Student: The target is a DUF5678 domain-containing protein from Chloroflexota, possibly just one domain of it: MTDVMAMYKDKATRQAFISKGLEIYNSLKAQLEPAHNGEIVAIEPNSGDHVVGKTLGKADKAMFQKHPDTWVLFVRIGQPDANIPLKTW

The starting binder is a nanobody: QVQLVESGGGLVQAGGSLRLSCAASGSIDDIFAMGWYRQAPGKQRELVAVISSSGRTKYADSVEGRSTISSDNAKNTVYLQLSSLKPEDTAVYYCNAGAFLSLSSGGEYDYWGQGTQVTVSS

Co-folded model of the target and the binder:
Amino acid sequence: MTDVMAMYKDKATRQAFISKGLEIYNSLKAQLEPAHNGEIVAIEPNSGDHVVGKTLGKADKAMFQKHPDTWVLFVRIGQPDANIPLKTW
Amino acid sequence: QVQLVESGGGLVQAGGSLRLSCAASGSIDDIFAMGWYRQAPGKQRELVAVISSSGRTKYADSVEGRSTISSDNAKNTVYLQLSSLKPEDTAVYYCNAGAFLSLSSGGEYDYWGQGTQVTVSS
């Protein structure tokens, strides 16, 4: 599952993508926490765009409309160690 | 933490159809996708179909046009409808789920069902 949808098995590339997305998360943190804790933020690291959804599916759907077929970091608000890069598709 | 139970496998003649089911239970709120893999004797496990939590689907080339993956979110169940079955579709079919809580390198990001045998006779 994750090997089909998750970002590359190249650890360095995946870690760089995650780090870039988490820098953007940290810049948004004051507006995201605690108000949206437990929700999902989708972050596109190249543009810096983000969307918040109550579920992963809602965040993915909203981000797809802005950035179809694009790698996006999904982060659980309030628990940023819970994150995954997924391609909108 | 996520339990997957498959059903619906069996013996079917070539050209026939089967519907496989996979029910998820446990910590299901963090599931981002569910899907089906298959493994024939002496071969590596391969993807068949996947459906994301947003409802988008992807199929292996070998089954595209002959399979449909769908979900019933109220029941936390995904279905794989296989049609126009061929003897080369004979395999053990495994349900798989990916979840946030399994992001550790320790391998808890993928959950697997027990497998259900599909046998296509000519």

How does it sit on the target?

Tutor: These binders have never been made or assayed, so every structure and outcome here is a prediction. Numbering is sequential along each chain, not by an antibody scheme.

In CDR1, F32 lies against target M1, M5, L56, I84 and L86, while D30 forms a salt bridge with target R76. CDR2 covers target D60 and W89. In CDR3, F100 occupies a largely hydrophobic patch around target L56 and I84. Binder Y37, N96 and D110 hydrogen-bond to the target's N-terminal residues.

Student: Taking that as the parent sequence, what does K58V do? Binder K58 rests against target W89.

Tutor: The candidate ranks lower and is dropped. It has no reliable pose, so the valine's contacts are unknown. Perhaps a short, branched side chain cannot cover the tryptophan as lysine does.

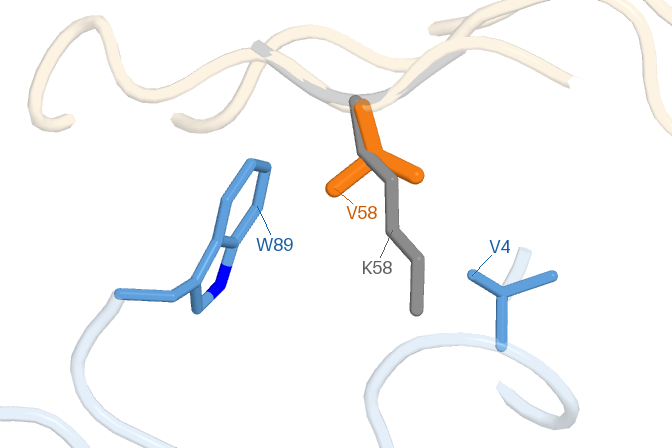
K58V, laid onto the parent's pose, with the old side chain gray, the new one orange, and target V4 and W89 blue. Here and below, any dashes link polar atoms that lie close in one sampled model; only those that persist from model to model count as bonds in the text.

Student: What about S52R+D110E? Binder S52 touches target W89, and D110 hydrogen-bonds to target T2.

Tutor: Predicted binding is improved, and this becomes the parent sequence. In a shifted pose, R52 keeps target W89, forms a salt bridge with D60 and hydrogen-bonds to the K87 backbone. E110 only grazes target M5. Arginine's reach and charge are a plausible explanation, though the two substitutions arrive together.

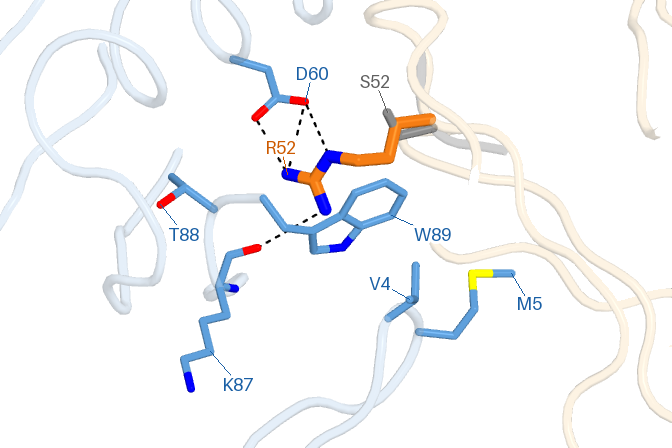
S52R beside target D60, K87 and W89.

Student: And R52G, replacing that arginine beside target D60, K87 and W89?

Tutor: It scores below the parent, so R52 stays. The pose moves, and glycine retains only a faint contact with target W89. This single substitution supports the inference that the arginine's interactions matter.

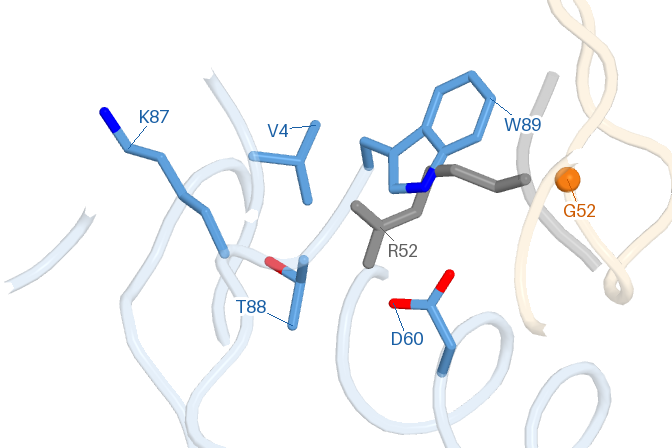
R52G beside target D60, K87 and W89.

Student: Binder F100 now touches target I40, L56, F74, V75, R76, A82, N83 and I84. How does F100I fare?

Tutor: It ranks far higher and is carried forward. Isoleucine touches only L56, A82, N83 and I84 of that patch, and binder S54 gains target K61. The aromatic ring may have crowded the site, as touching more residues need not mean fitting better.

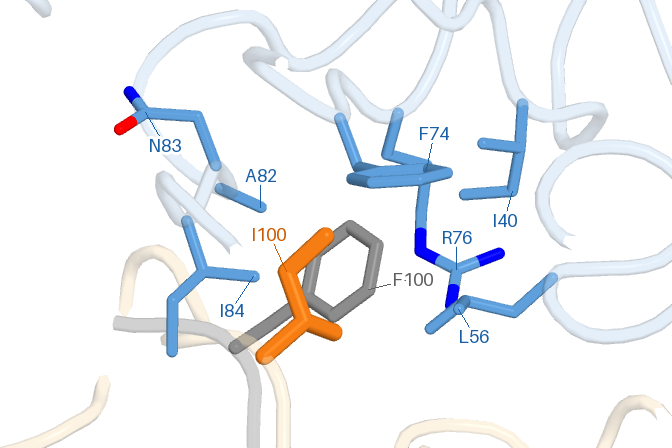
F100I among target I40, L56, F74, R76, A82, N83 and I84.

Student: Its neighbour L101 just brushes target D81, A82 and N83. What happens with L101G?

Tutor: The substitution is predicted to be beneficial and joins the parent sequence. Glycine makes no lasting target contact, so contacts do not explain the gain. It might let CDR3 bend more comfortably.

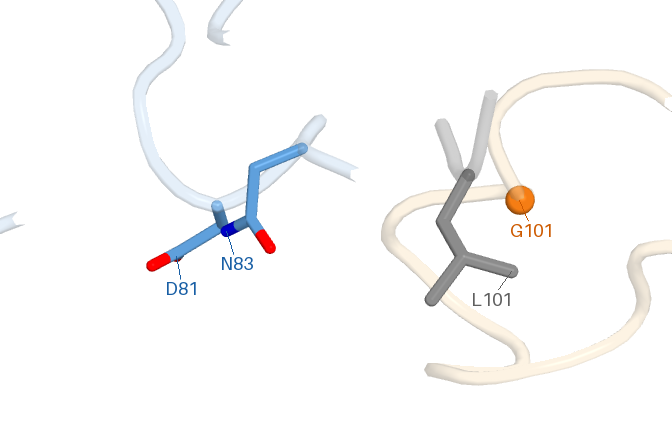
L101G near target D81 and N83.

Student: In CDR1, A33 sits against target M5. What does A33M give?

Tutor: Predicted binding is reduced, and alanine stays. Methionine meets target V4 and W89 instead of M5, suggesting that a long side chain has to point away from the space alanine fills.

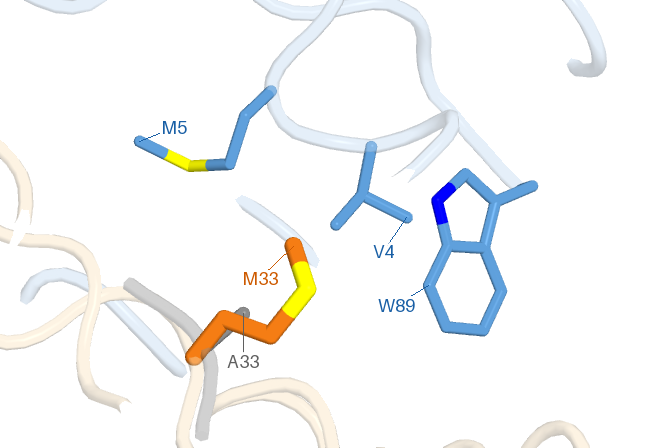
A33M near target V4, M5 and W89.

Student: What about I100L, where isoleucine touches target L56, A82, N83 and I84?

Tutor: It ranks about level, so the parent keeps I100. Leucine meets the same residues, and binder L103 picks up target I18. The patch seems to accept either aliphatic shape.

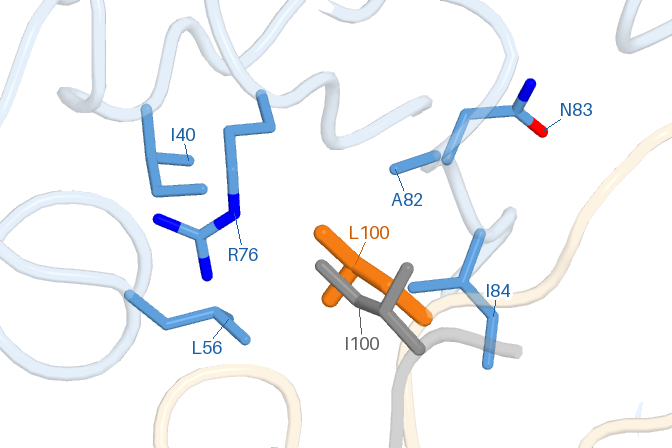
I100L among target L56, A82, N83 and I84.

Student: D29S+I100Y changes that same isoleucine, along with binder D29, whose backbone hydrogen-bonds to target R76. How does it score?

Tutor: Far below the parent, and neither substitution is kept. S29 scarcely reaches target R76, while Y100 contacts target I40, L56, R76 and I84. Binder S54 also loses target D60. This fits the idea that a ring is unwelcome at position 100, but D29S may share the blame.

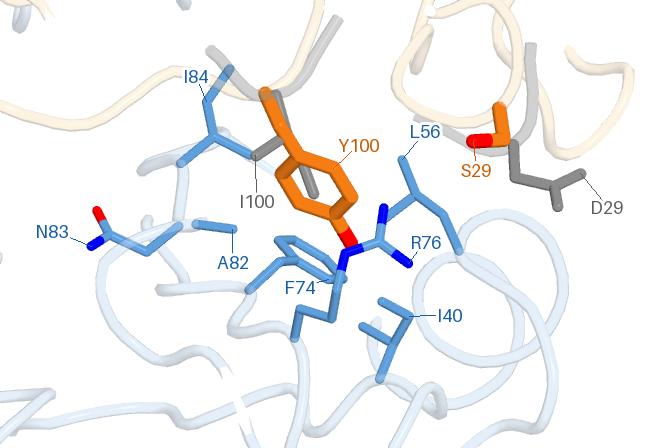
D29S+I100Y with target I40, L56, R76 and I84.

Student: In CDR2, S54 lies against target D60 and K61. What does S54D do?

Tutor: It is predicted to be strongly deleterious, so serine remains. The aspartate touches target G57 and sits close to D60, where the like charges probably repel. The backbone bond from binder D29 to target R76 also disappears.

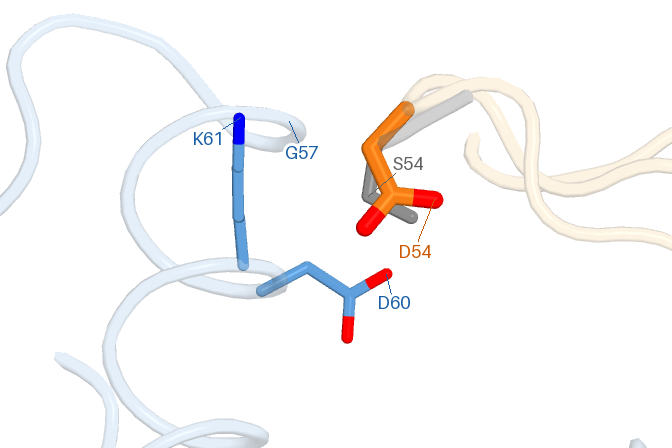
S54D beside target G57, D60 and K61.

Student: And D30S, at the salt bridge to target R76?

Tutor: Predicted binding is essentially unchanged, and D30 stays. Serine hydrogen-bonds to target R76, while binder E110 gains target M5. A neutral polar partner appears sufficient for this arginine.

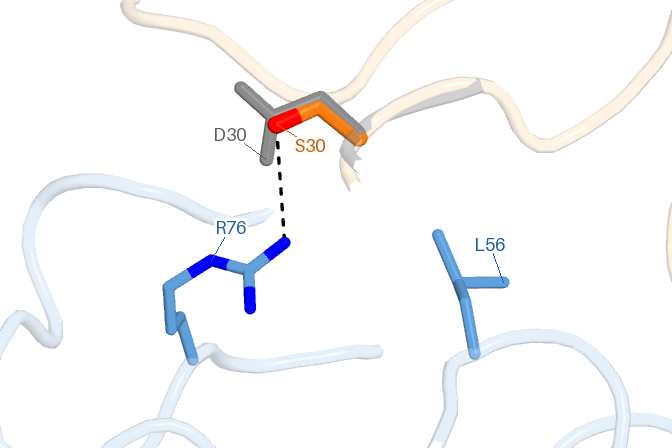
D30S near target L56 and R76.

Student: Binder V50 touches target V4 and W89. How about V50M?

Tutor: That is predicted to be neutral and is not adopted. Methionine keeps target W89 but gives up V4, so its extra length apparently adds nothing.

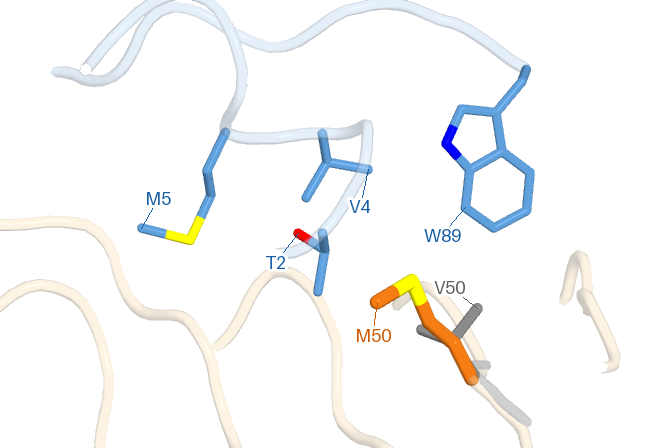
V50M near target V4, M5 and W89.

Student: Binder S53 hydrogen-bonds to the backbone of target G57. What follows from S53N?

Tutor: The candidate ranks far lower and is set aside. Asparagine touches target G57 without the hydrogen bond, and binder D29 loses its backbone bond to target R76. The longer amide probably cannot reproduce serine's close geometry.

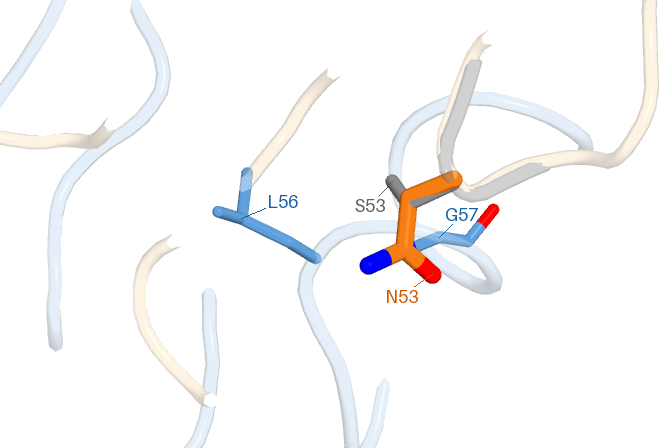
S53N beside target L56 and G57.

Student: What of L103Q+Y109K in CDR3? L103 touches target D81, and Y109 touches target M7 and I84.

Tutor: It scores above the parent and replaces it. Q103 lies against target I18 and N83 and makes a hydrogen-bond network with D81 and N83, including their backbones. K109 only skims target T2, while binder Y37, L47 and V50 gain contacts at the target's N-terminus. Glutamine's amide plausibly suits this polar edge better than leucine, although neither substitution is isolated.

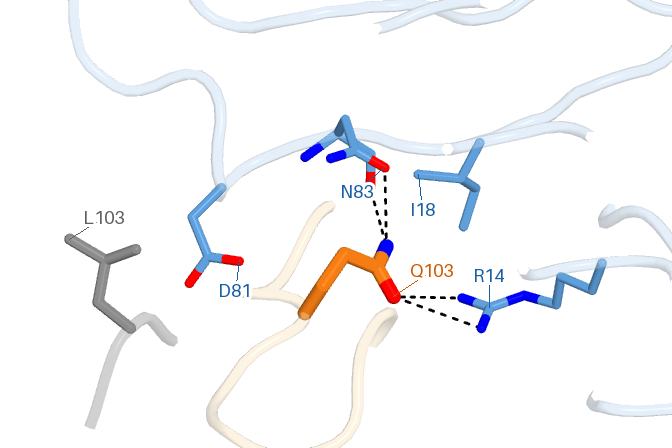
L103Q near target I18, D81 and N83, with the earlier binder laid onto the new pose.

Student: Binder S54 now touches target D60 and K61 and hydrogen-bonds to D60. What does S54T do?

Tutor: Predicted binding is sharply reduced, so S54 stays. Threonine touches both residues but loses the hydrogen bond. Binder D29's backbone bond to target R76 and binder Q103's contact with target I18 go too. The added methyl may turn the hydroxyl away. With S54D, this suggests that the site depends on serine's exact fit.

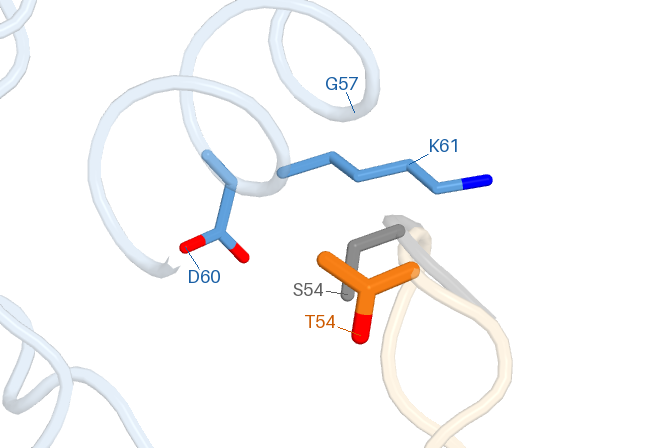
S54T beside target G57, D60 and K61.

Student: And S53G+E108Q? Binder S53 bonds to the target G57 backbone, while E108 touches target T2 and I84 and forms a salt bridge with R14.

Tutor: The pair ranks lower and is discarded. G53 hardly meets target G57 and D60, Q108 retains only target I84, and binder Q103 loses target I18. Losing the hydrogen bond, the salt bridge or both could explain it.

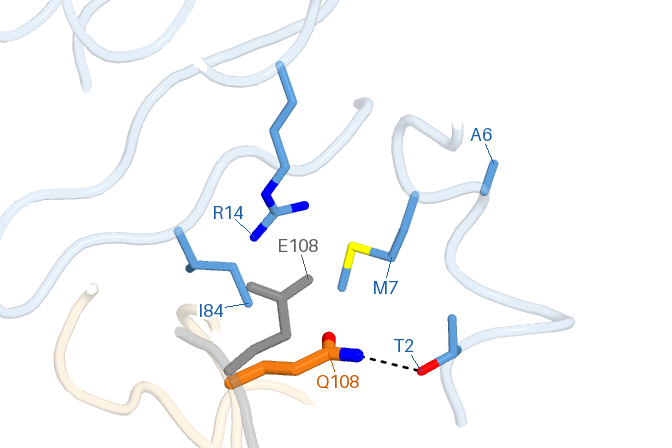
E108Q near target T2, R14 and I84.

Student: D30G+Q103L changes the residue paired with target R76 and the one engaging target I18, D81 and N83. Where does it rank?

Tutor: Far lower, so the parent stands. G30 only brushes target L56 and R76, although binder D29 takes over the salt bridge. L103 touches target Q79, and the hydrogen-bond network is gone. That loss is a likely cause, but the glycine may also contribute.

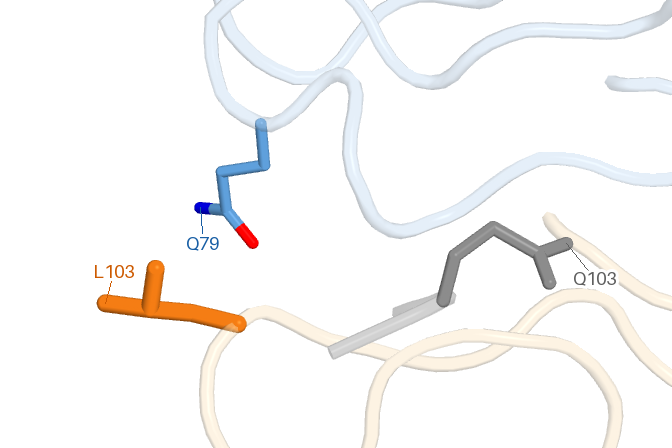
Q103L near target Q79, with the earlier binder laid onto the new pose.

Student: What happens with I100G, which removes the side chain touching target L56, A82, N83 and I84?

Tutor: It scores about the same, and I100 is retained. Glycine has only a glancing contact with target I84. Other contacts rearrange, with binder F32 trading target L56 for M7 and binder E108 gaining target P85, which may compensate. The benefit of F100I therefore seems to come more from removing the ring than from adding isoleucine.

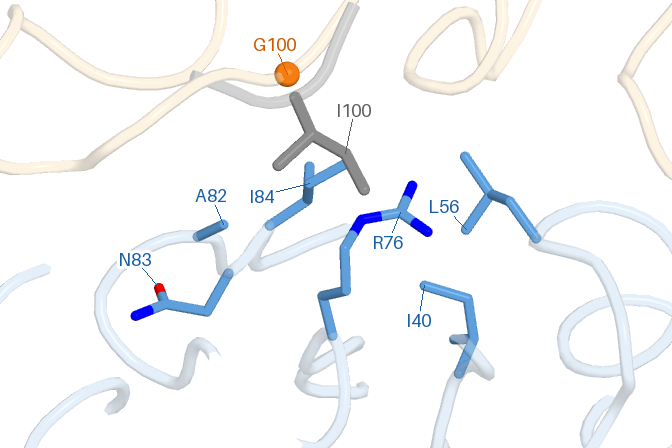
I100G among target L56, A82, N83 and I84.

Student: How about A33D+A97T? Binder A33 now sits against target M1 and M5, and A97 lightly touches target M1.

Tutor: Together they are predicted to be strongly deleterious and are left out. The pose shifts, and neither new residue holds a target contact. Binder F32 loses target M5, and binder Y37 loses its bond to target M1. A charge beside two methionines is probably costly, though the threonine's part cannot be separated.

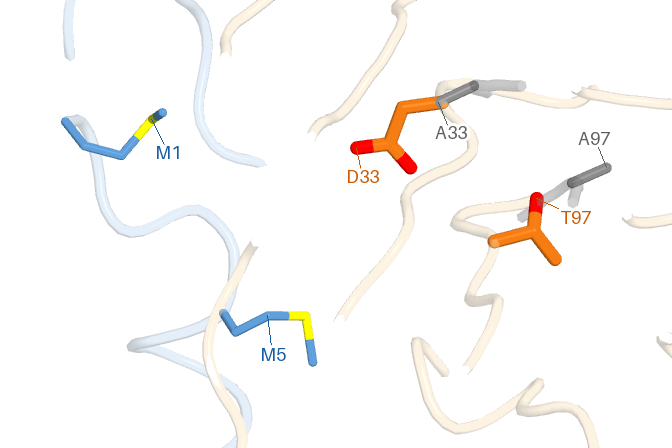
A33D+A97T near target M1 and M5.

Student: And I31P+S53N? Binder I31 grazes target L56, and S53 has its bond to the target G57 backbone.

Tutor: This scores far below the parent and is not kept. P31 has no persistent target contact, and N53 again touches target G57 without bonding. Binder S54 loses contact with target D60. S53N alone ranks far lower against an earlier parent, so it could account for this without any harm from proline.

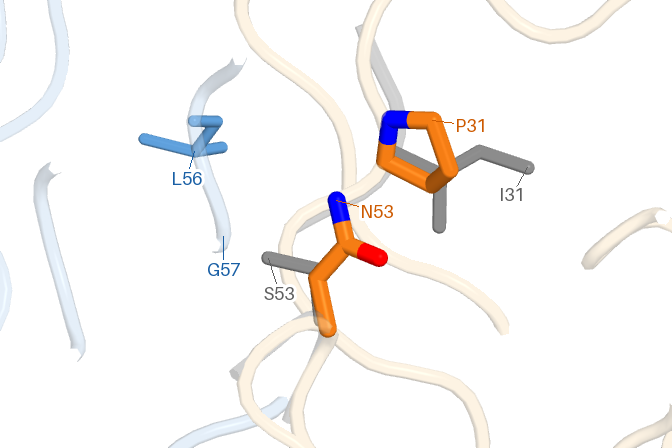
I31P+S53N near target L56 and G57.

Student: Which design is best overall?

Tutor: The one carrying S52R+F100I+L101G+L103Q+Y109K+D110E, which ranks far higher than the start and has a confidently predicted interface: QVQLVESGGGLVQAGGSLRLSCAASGSIDDIFAMGWYRQAPGKQRELVAVIRSSGRTKYADSVEGRSTISSDNAKNTVYLQLSSLKPEDTAVYYCNAGAIGSQSSGGEKEYWGQGTQVTVSS

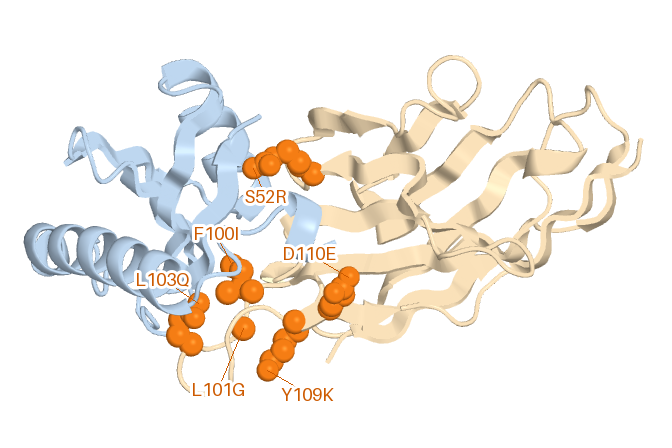
The whole final complex, with the target pale blue, the binder pale orange and the side chains that differ from the start as orange spheres.

Student: So what does this target want from a binder?

Tutor: In CDR2, the predictions favor arginine at 52, spanning target D60, K87 and W89, and small serines at 53 and 54, hydrogen-bonding to target G57 and D60. The long side chains of binder R56 and K58 also cover target W89.

Binder F32 and a small, nonpolar A33 meet the hydrophobic surface around target M5, while binder Y37, N96 and E110 hold the backbone of target M1. Binder position 30 can serve target R76 with either aspartate or serine.

In CDR3, the predictions favor a nonaromatic residue at 100 and glycine at 101. They also support glutamine at 103 for target D81 and N83, and glutamate at 108 for target R14, though that evidence comes from paired substitutions.

They argue against rings at binder position 100, bulk or probably charge at 33, glycine at 52, valine at 58, and larger residues at 53 or 54, including an acid next to target D60.